How can a binder cover a largely helical surface where greasy side chains lie among acidic ones? That is the problem at this site on the putative HNH endonuclease of a retron system from Corynebacterium, and the binder here is a nanobody. All structures and binding outcomes are computed predictions, with no measured affinities behind them.

Target sequence: MSESDEGSLCHYCERSIKWKKDRYSIDHLFPRHRFPDRTFDWANLYLSCKTPDHCEQYKDAPGHPDYDPADLVRPDVDDPDRFFQFLSDGRVIPRPGIREPDRHRAETTIEVLNLNCPRLVTSRRQVVSMAEAIVSEVMELSGLSPDEREELLRLEIRDARSDLSRIAHGTVARHYFFYFRWADCDEVSTSPSKP

Starting nanobody: QVQLQESGGGLVQPGGSLRLSCAASGSSTVFARMGWYRQPPGKQREWVATIKIDDTQLYADSVKGRFAISRDNAKNTVYLQMNDLKPEDTAVYYCNAREGFQMSWGQGTQVTVSS

Predicted starting complex, target first:
């Protein structure tokens, strides 16, 4: 990876941010104009991409509805799997079955950050397609016994899961691989849940 | 951009040995997974062996006990030691590497086992 490709992931949407190529900001979850006493609170600061369609720019755009920052799911302390289900078509929804106040927090976060805008849905769907390709490559190999195919598939899925925090939109890929959680153990597999 | 280059192929008699090497360039990342595949004449590509960053090694049943995979992370290189070679091992051998969802393939090296 070249030096021009150095970067990180947006804390809100997980898009790749390349320091030399992309626009980004340090976002105040509790905005400075509403909460000036929290301007330098480290627990209030998050890396955000700068795109008008979603994340920090959308959240704090003039004329958008007010929101309570305490209702937002926090990227650094909250487990996104507790709040969201990421679907294979690229959409994100509140995780089925969660209760208040967590359901309200999930709904508010999706709306306030516009996490289902077309750009993000498309980007997440592309990541799902890449995860699907890992599985299909193993299924298309010749010369494997059923046991060999299962072992190789288990290896490939475990390896793909082990690096998801470093990959743009890793959460949707983790949710796709939920259908294959049997790959984390040597016991009989369970039937996958479908979104 | 990651580039993989295989070497070490050739003609060998049945029962002989070869050592394949695959060097990765264009990345400073130590890959989570590297592996060897082969394509026999007229057949589809098949898996041979895989090595993970923690040195966990997996082999296809057809090569267990005869082939050994290893890696040198300092050189970003994977090796395949092939012993007791048989005519059915004749194939173009490819290495690959995966980081995240990115799969990179080499160009292949021919191994021919013939008397």
């Amino acid at each position: 990876m070249s030096e021009s490709d150095e970067g990180s992931l947006c804390h809100y949407c997980e898009r790749s941010i390349k320091w030399k190529k992309d626009r980004y900001s340090i976002d105040h979850l509790f905005p400075r104009h509403r909460f000036p006493d929290r301007t330098f609170d480290w627990a209030n600061l998050y890396l955000s991409c700068k795109t008008p369609d979603h994340c920090e720019q959308y959240k704090d755009a003039p004329g958008h509805p007010d929101y309570d920052p305490a209702d937002l799911v926090r990227p650094d302390v909250d487990d996104p799997d507790r709040f969201f289900q990421f679907l294979s078509d690229g959409r994100v929804i509140p995780r089925p079955g969660i209760r208040e106040p967590d359901r309200h927090r999930a709904e508010t976060t999706i709306e306030v950050l516009n996490l289902n805008c077309p750009r993000l849905v498309t980007s997440r769907r592309q990541v799902v397609s890449m995860a699907e390709a890992i599985v299909s490559e193993v299924m298309e190999l010749s010369g494997l016994s059923p046991d060999e195919r299962e072992e190789l598939l288990r290896l490939e899925i475990r390896d793909a899961r082990s690096d998801l925090s470093r990959i743009a939109h890793g959460t949707v890929a983790r949710h796709y691989f939920f259908y294959f959680r049997w790959a984390d153990c040597d016991e009989v597999s369970t039937s996958p849940s479908k979104p | 951009q990651v580039q993989l280059q295989e070497s070490g192929g050739g003609l060998v008699q049945p029962g002989g040995s070869l050592r394949l090497s695959c060097a990765a360039s264009g990345s400073s990342t130590v890959f989570a997974r590297m592996g060897w595949y082969r394509q026999p004449p007229g057949k589809q590509r098949e898996w041979v062996a895989t090595i993970k960053i923690d040195d966990t090694q997996l082999y296809a049943d057809s090569v267990k006990g005869r082939f050994a995979i290893s890696r040198d992370n300092a050189k970003n290189t994977v090796y395949l030691q092939m012993n007791d070679l048989k005519p059915e091992d004749t194939a173009v051998y490819y290495c690959n590497a995966r980081e995240g969802f990115q799969m990179s393939w080499g160009q292949g090296t021919q191994v021919t086992v013939s008397s």

Residues are numbered sequentially along each chain, not by an antibody scheme. Every change is to the nanobody, and each variant is made from and compared with the working design, the best so far.

Q: What comes of changing L to I at position 58, R to P at 98 and G to Y at 100?

A: Predicted binding is weaker, so the starting sequence stays. Originally, L58 in CDR2 rests on target E151 and L155. In CDR3, R98 touches target I134 and forms a salt bridge with E156, while G100 grazes D163 and I167. The variant cannot be placed reliably. Proline removes a charge and constrains the loop, but no single change can be blamed.

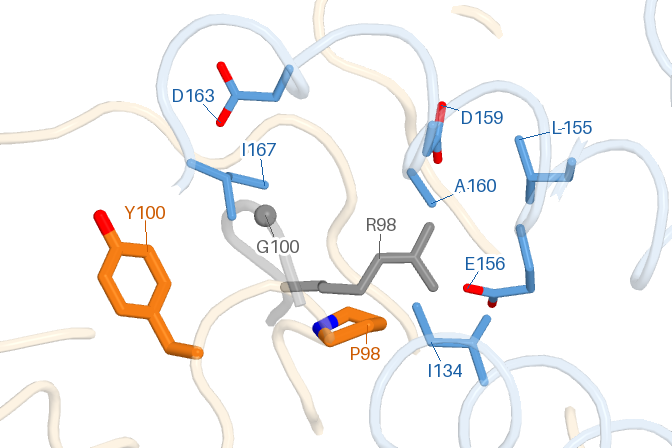
R to P at 98 and G to Y at 100, overlaid on the earlier pose near target I134, E156 and D163, with old side chains gray, new ones orange and target residues blue. Only one of the repeated predictions is pictured each time, with dashes for its possible hydrogen bonds; a bond that most other predictions lack is treated as absent in the text.

Q: What about I to K at position 53, T to S at 56 and Q to I at 57?

A: Predicted affinity is higher, and all three changes enter the working design. None of these CDR2 positions steadily touches the target before or after, so contacts do not explain the gain. Lysine may suit the acidic surroundings, though its effect is not isolated.

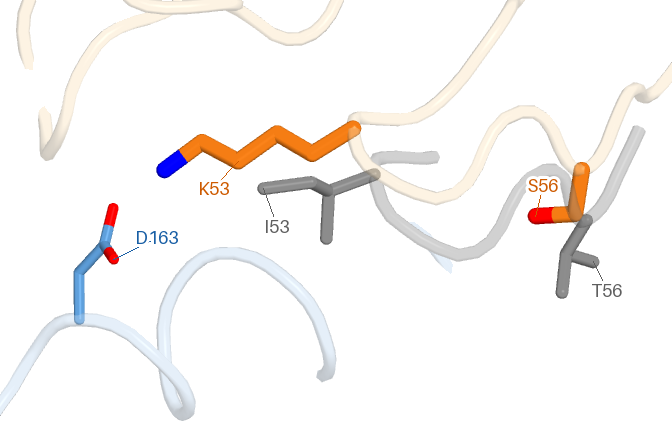
I to K at 53 and T to S at 56, with target D163.

Q: How does A to Y at position 32 fare?

A: It strengthens predicted binding and is carried forward. Neither residue at this CDR1 position makes a lasting target contact. Elsewhere, nanobody R98 gains a salt bridge with target E137, and nanobody T50 leaves target L155. The ring may act indirectly, by bracing neighboring loops.

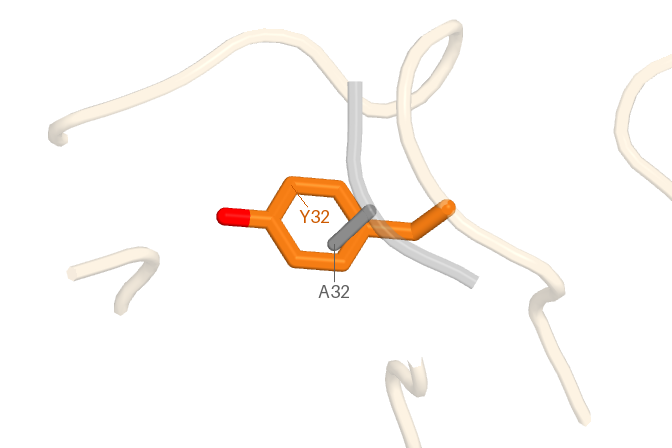
A to Y at 32, with no target residue near enough to draw.

Q: What happens with F to Y at position 101?

A: Predicted affinity is lower, and phenylalanine stays. F101, in CDR3, sits in a hydrophobic pocket formed by target M130, A131, I134, A160, L164, I167 and F177. Tyrosine keeps these neighbors and adds A173, but its hydroxyl gains no hydrogen bond to the target. Burying that polar group probably costs more than the added contact returns.

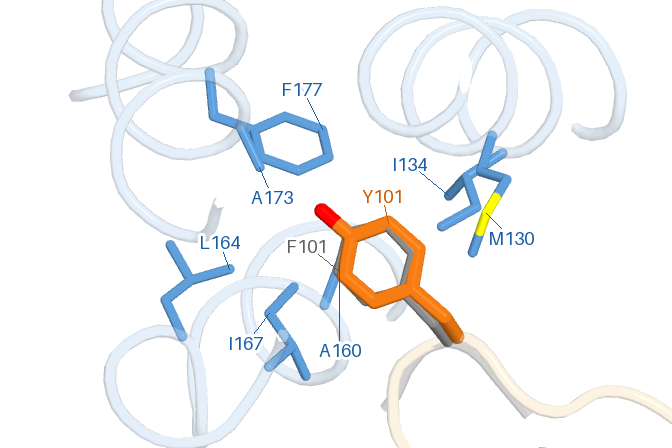
F to Y at 101, among target M130, I134, L164, A173 and F177.

Q: And F to W at position 101?

A: Predicted binding is about the same, so F101 remains. Tryptophan occupies the same pocket, also reaches target V127 and A173, and hydrogen-bonds to the backbone of A160. Its polar group thus has a partner, which may be why it is tolerated.

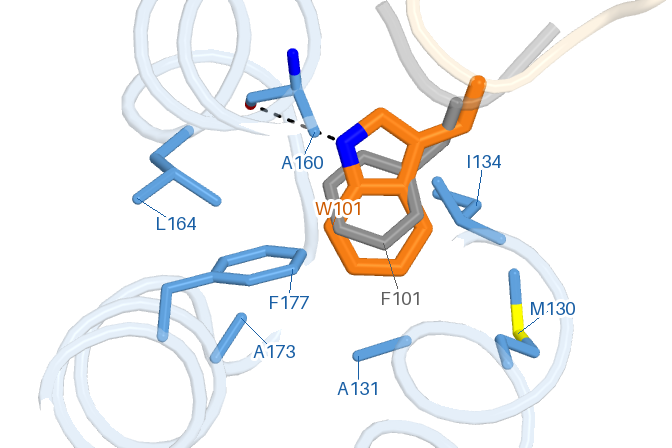
F to W at 101, among target M130, I134, A160 and F177.

Q: What follows from R to W at position 33, L to D at 58 and F to Q at 101?

A: Predicted binding is far weaker, and the variant is dropped. In the working design, R33 in CDR1 lies against target L155 and pairs with E156 and D159, L58 touches E151, and F101 fills the pocket. No dependable pose emerges afterward. Losing a positive charge, placing an acid near an acid and putting an amide in the pocket could each contribute.

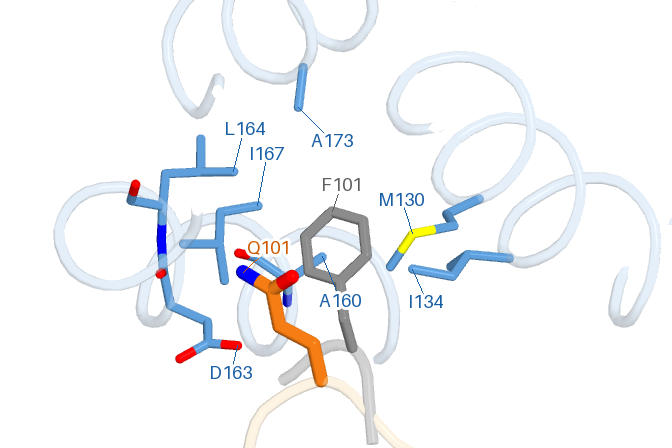
F to Q at 101, overlaid on the earlier pose beside target M130, I134 and L164.

Q: What does G to R at position 100 do?

A: It lowers predicted affinity, so glycine is kept. G100 only brushes target I134, D159, A160 and D163. Arginine forms a salt bridge with D163, hydrogen-bonds to the backbone of S162 and leans on I167. These attractive contacts do not explain the loss; perhaps the loop needs glycine's small size or flexibility next to F101.

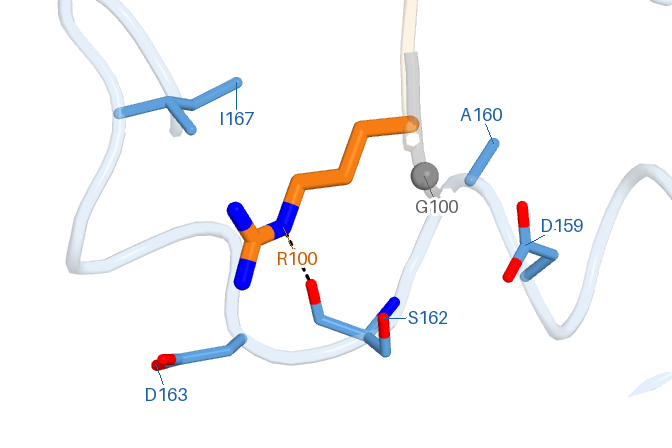
G to R at 100, near target S162, D163 and I167.

Q: How does F to M at position 101 compare?

A: Predicted affinity is essentially unchanged, and the working design stands. Methionine keeps phenylalanine's pocket contacts except target A160, while nanobody R98 loses its salt bridge with target E137. A sizeable nonpolar side chain apparently serves here without being aromatic.

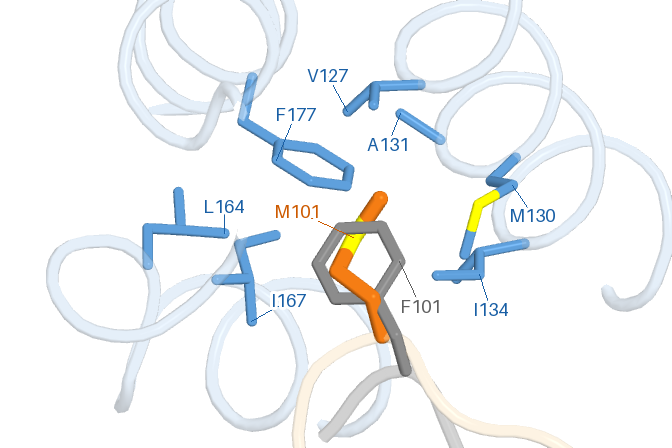
F to M at 101, among target M130, I134, L164 and F177.

Q: What about F to P at position 101?

A: Predicted affinity is much lower, and the change is discarded. Where phenylalanine reached target M130, L164 and F177, no convincing arrangement now appears. Proline is probably too short to fill the pocket and may also distort CDR3.

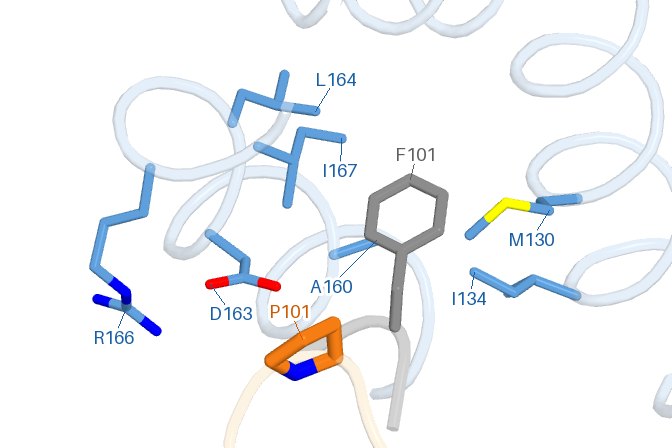
F to P at 101, overlaid on the earlier pose near target M130, I134 and L164.

Q: What is the effect of S to D at position 28, E to Q at 99 and G to F at 100?

A: The variant has weaker predicted binding and is set aside. Position 28 in CDR1 has no stable contact either way. Q99 loses the salt bridge that E99 made with target R166, and F100 lies against target D163 and I167, where glycine made little or no contact. Nanobody K53 gains a hydrogen bond to target S162, but R33 trades its salt bridge with target D159 for simple packing, and F101 leaves target A160. The lost charge pairs or crowding at 100 could be responsible.

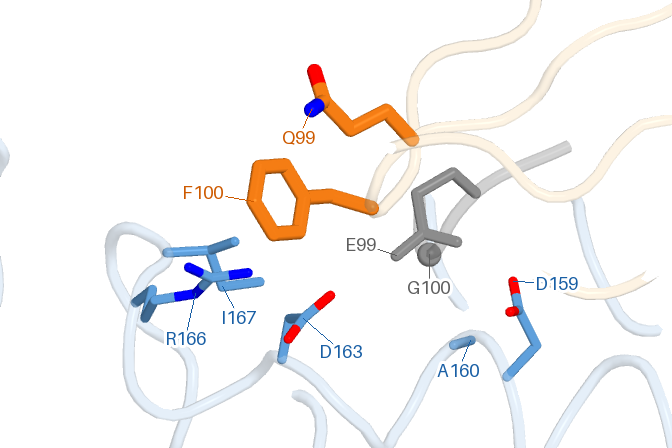
G to F at 100 and E to Q at 99, near target D163, R166 and I167.

Q: And G to L at position 100 alone?

A: Predicted binding is weaker, so G100 stays. Leucine replaces glycine's glancing contacts with packing on target D163 and I167, while nanobody R33 loses its salt bridge with target D159. With charged and nonpolar replacements both faring worse, limited room or backbone freedom is a likelier cause than polarity.

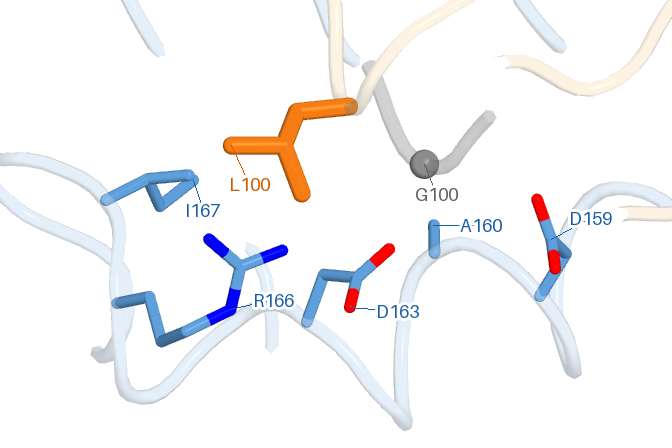
G to L at 100, near target D159, D163 and I167.

Q: What comes of R to M at position 33?

A: Predicted affinity is far lower, and arginine is retained. R33 touches target L155 and pairs with E156 and D159; with methionine, the binder's placement becomes uncertain. Methionine is also long and flexible but uncharged, suggesting that the charge is what matters.

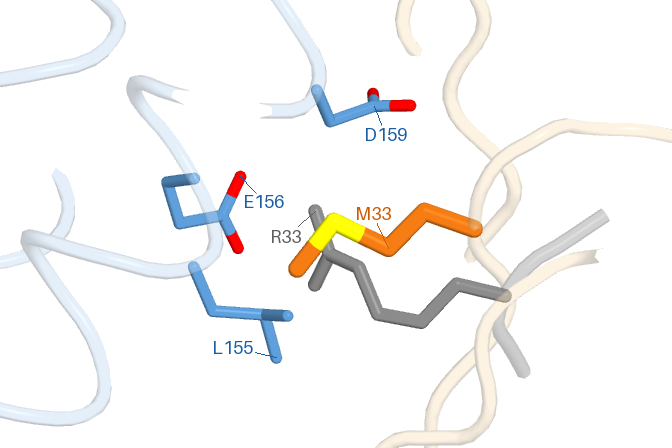
R to M at 33, beside target L155, E156 and D159.

Q: How do K to I at position 53, I to P at 57 and L to Y at 58 fare?

A: Predicted binding is much weaker, and none is kept. The pose shifts, with Y58 against target L144, E148 and L152 in place of leucine's contact with E151. Positions 53 and 57 had no steady contact, and now I53 merely grazes target D159. Nanobody K52 gains a salt bridge with that acid, while R33 leaves target L155. Lost charge, proline and added bulk are all possible causes.

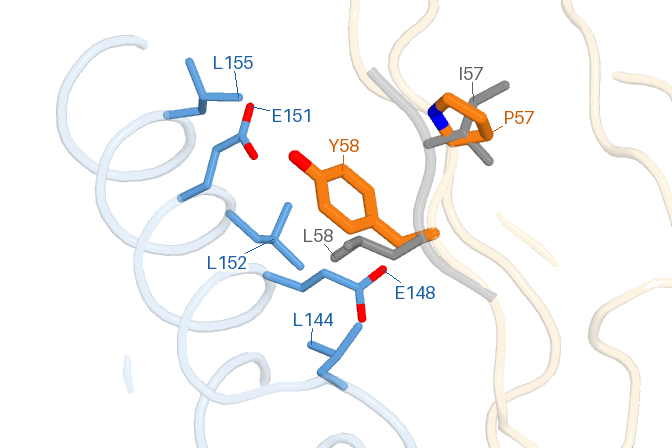
L to Y at 58 and I to P at 57, with the old binder overlaid on the new pose near target L144, E148 and L152.

Q: What happens with K to W at position 52?

A: Predicted affinity is higher, and the change joins the working design. Lysine at this CDR2 position rests on target L155; tryptophan spreads across L152, L155, E156 and D159 and hydrogen-bonds to E156. Target D159 loses its salt bridge with nanobody R33 and gains one with K53, and framework W47 gains contact with target L141. The indole plausibly suits this mixed patch by covering leucines while offering an NH to an acid.

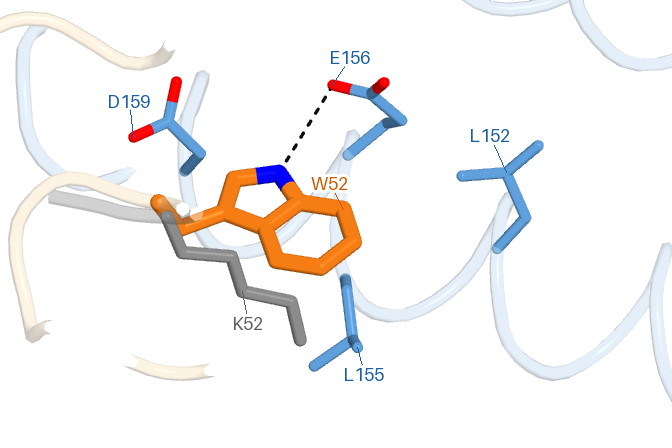
K to W at 52, with the old binder overlaid on the new pose beside target L152, L155, E156 and D159.

Q: What about Y to W at position 59, R to S at 98 and F to R at 101?

A: Predicted binding is far weaker, and the working design stays. Beforehand, Y59 in CDR2 skims target E148, R98 touches I134 and pairs with E156 and D159, and F101 fills the pocket. The variant has no trustworthy pose. Removing salt bridges and putting a charge in the hydrophobic pocket are both likely costs, though their shares cannot be separated.

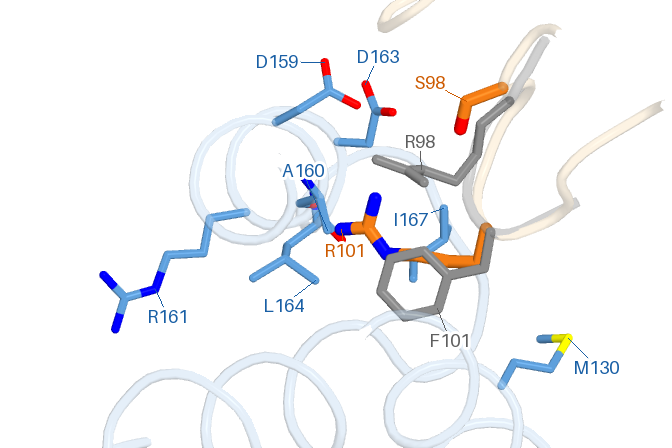
F to R at 101 and R to S at 98, overlaid on the earlier pose near target M130, D159 and L164.

The best design overall carries Y32, W52, K53, S56 and I57. Its predicted binding is far stronger than the start's, though the modelled interface is only moderately certain.

Final nanobody: QVQLQESGGGLVQPGGSLRLSCAASGSSTVFYRMGWYRQPPGKQREWVATIWKDDSILYADSVKGRFAISRDNAKNTVYLQMNDLKPEDTAVYYCNAREGFQMSWGQGTQVTVSS

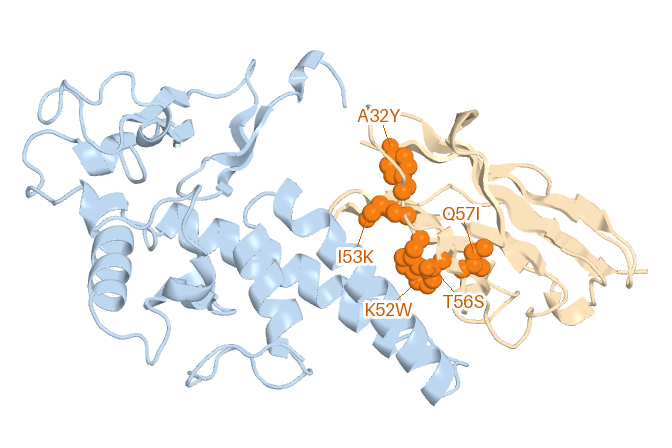
The whole final complex, with the target pale blue, the nanobody pale orange and the side chains that differ from the start as orange spheres.

For this target, the predictions favor a sizeable hydrophobic side chain at nanobody position 101, where F, W and M fare alike, with glycine beside it at 100. They favor arginine at 33, and the final model also pairs R98 and K53 with the acidic stretch of target E156, D159 and D163, although neither was changed alone. Tryptophan at 52 covers target L152 and L155, helped by L58, while framework Y37 and W47 rest on target L141. Tyrosine at 32 is favored despite lacking a steady contact. The predictions argue against proline or an unpartnered polar group in the pocket, bulk at 100 and loss of the charge at 33.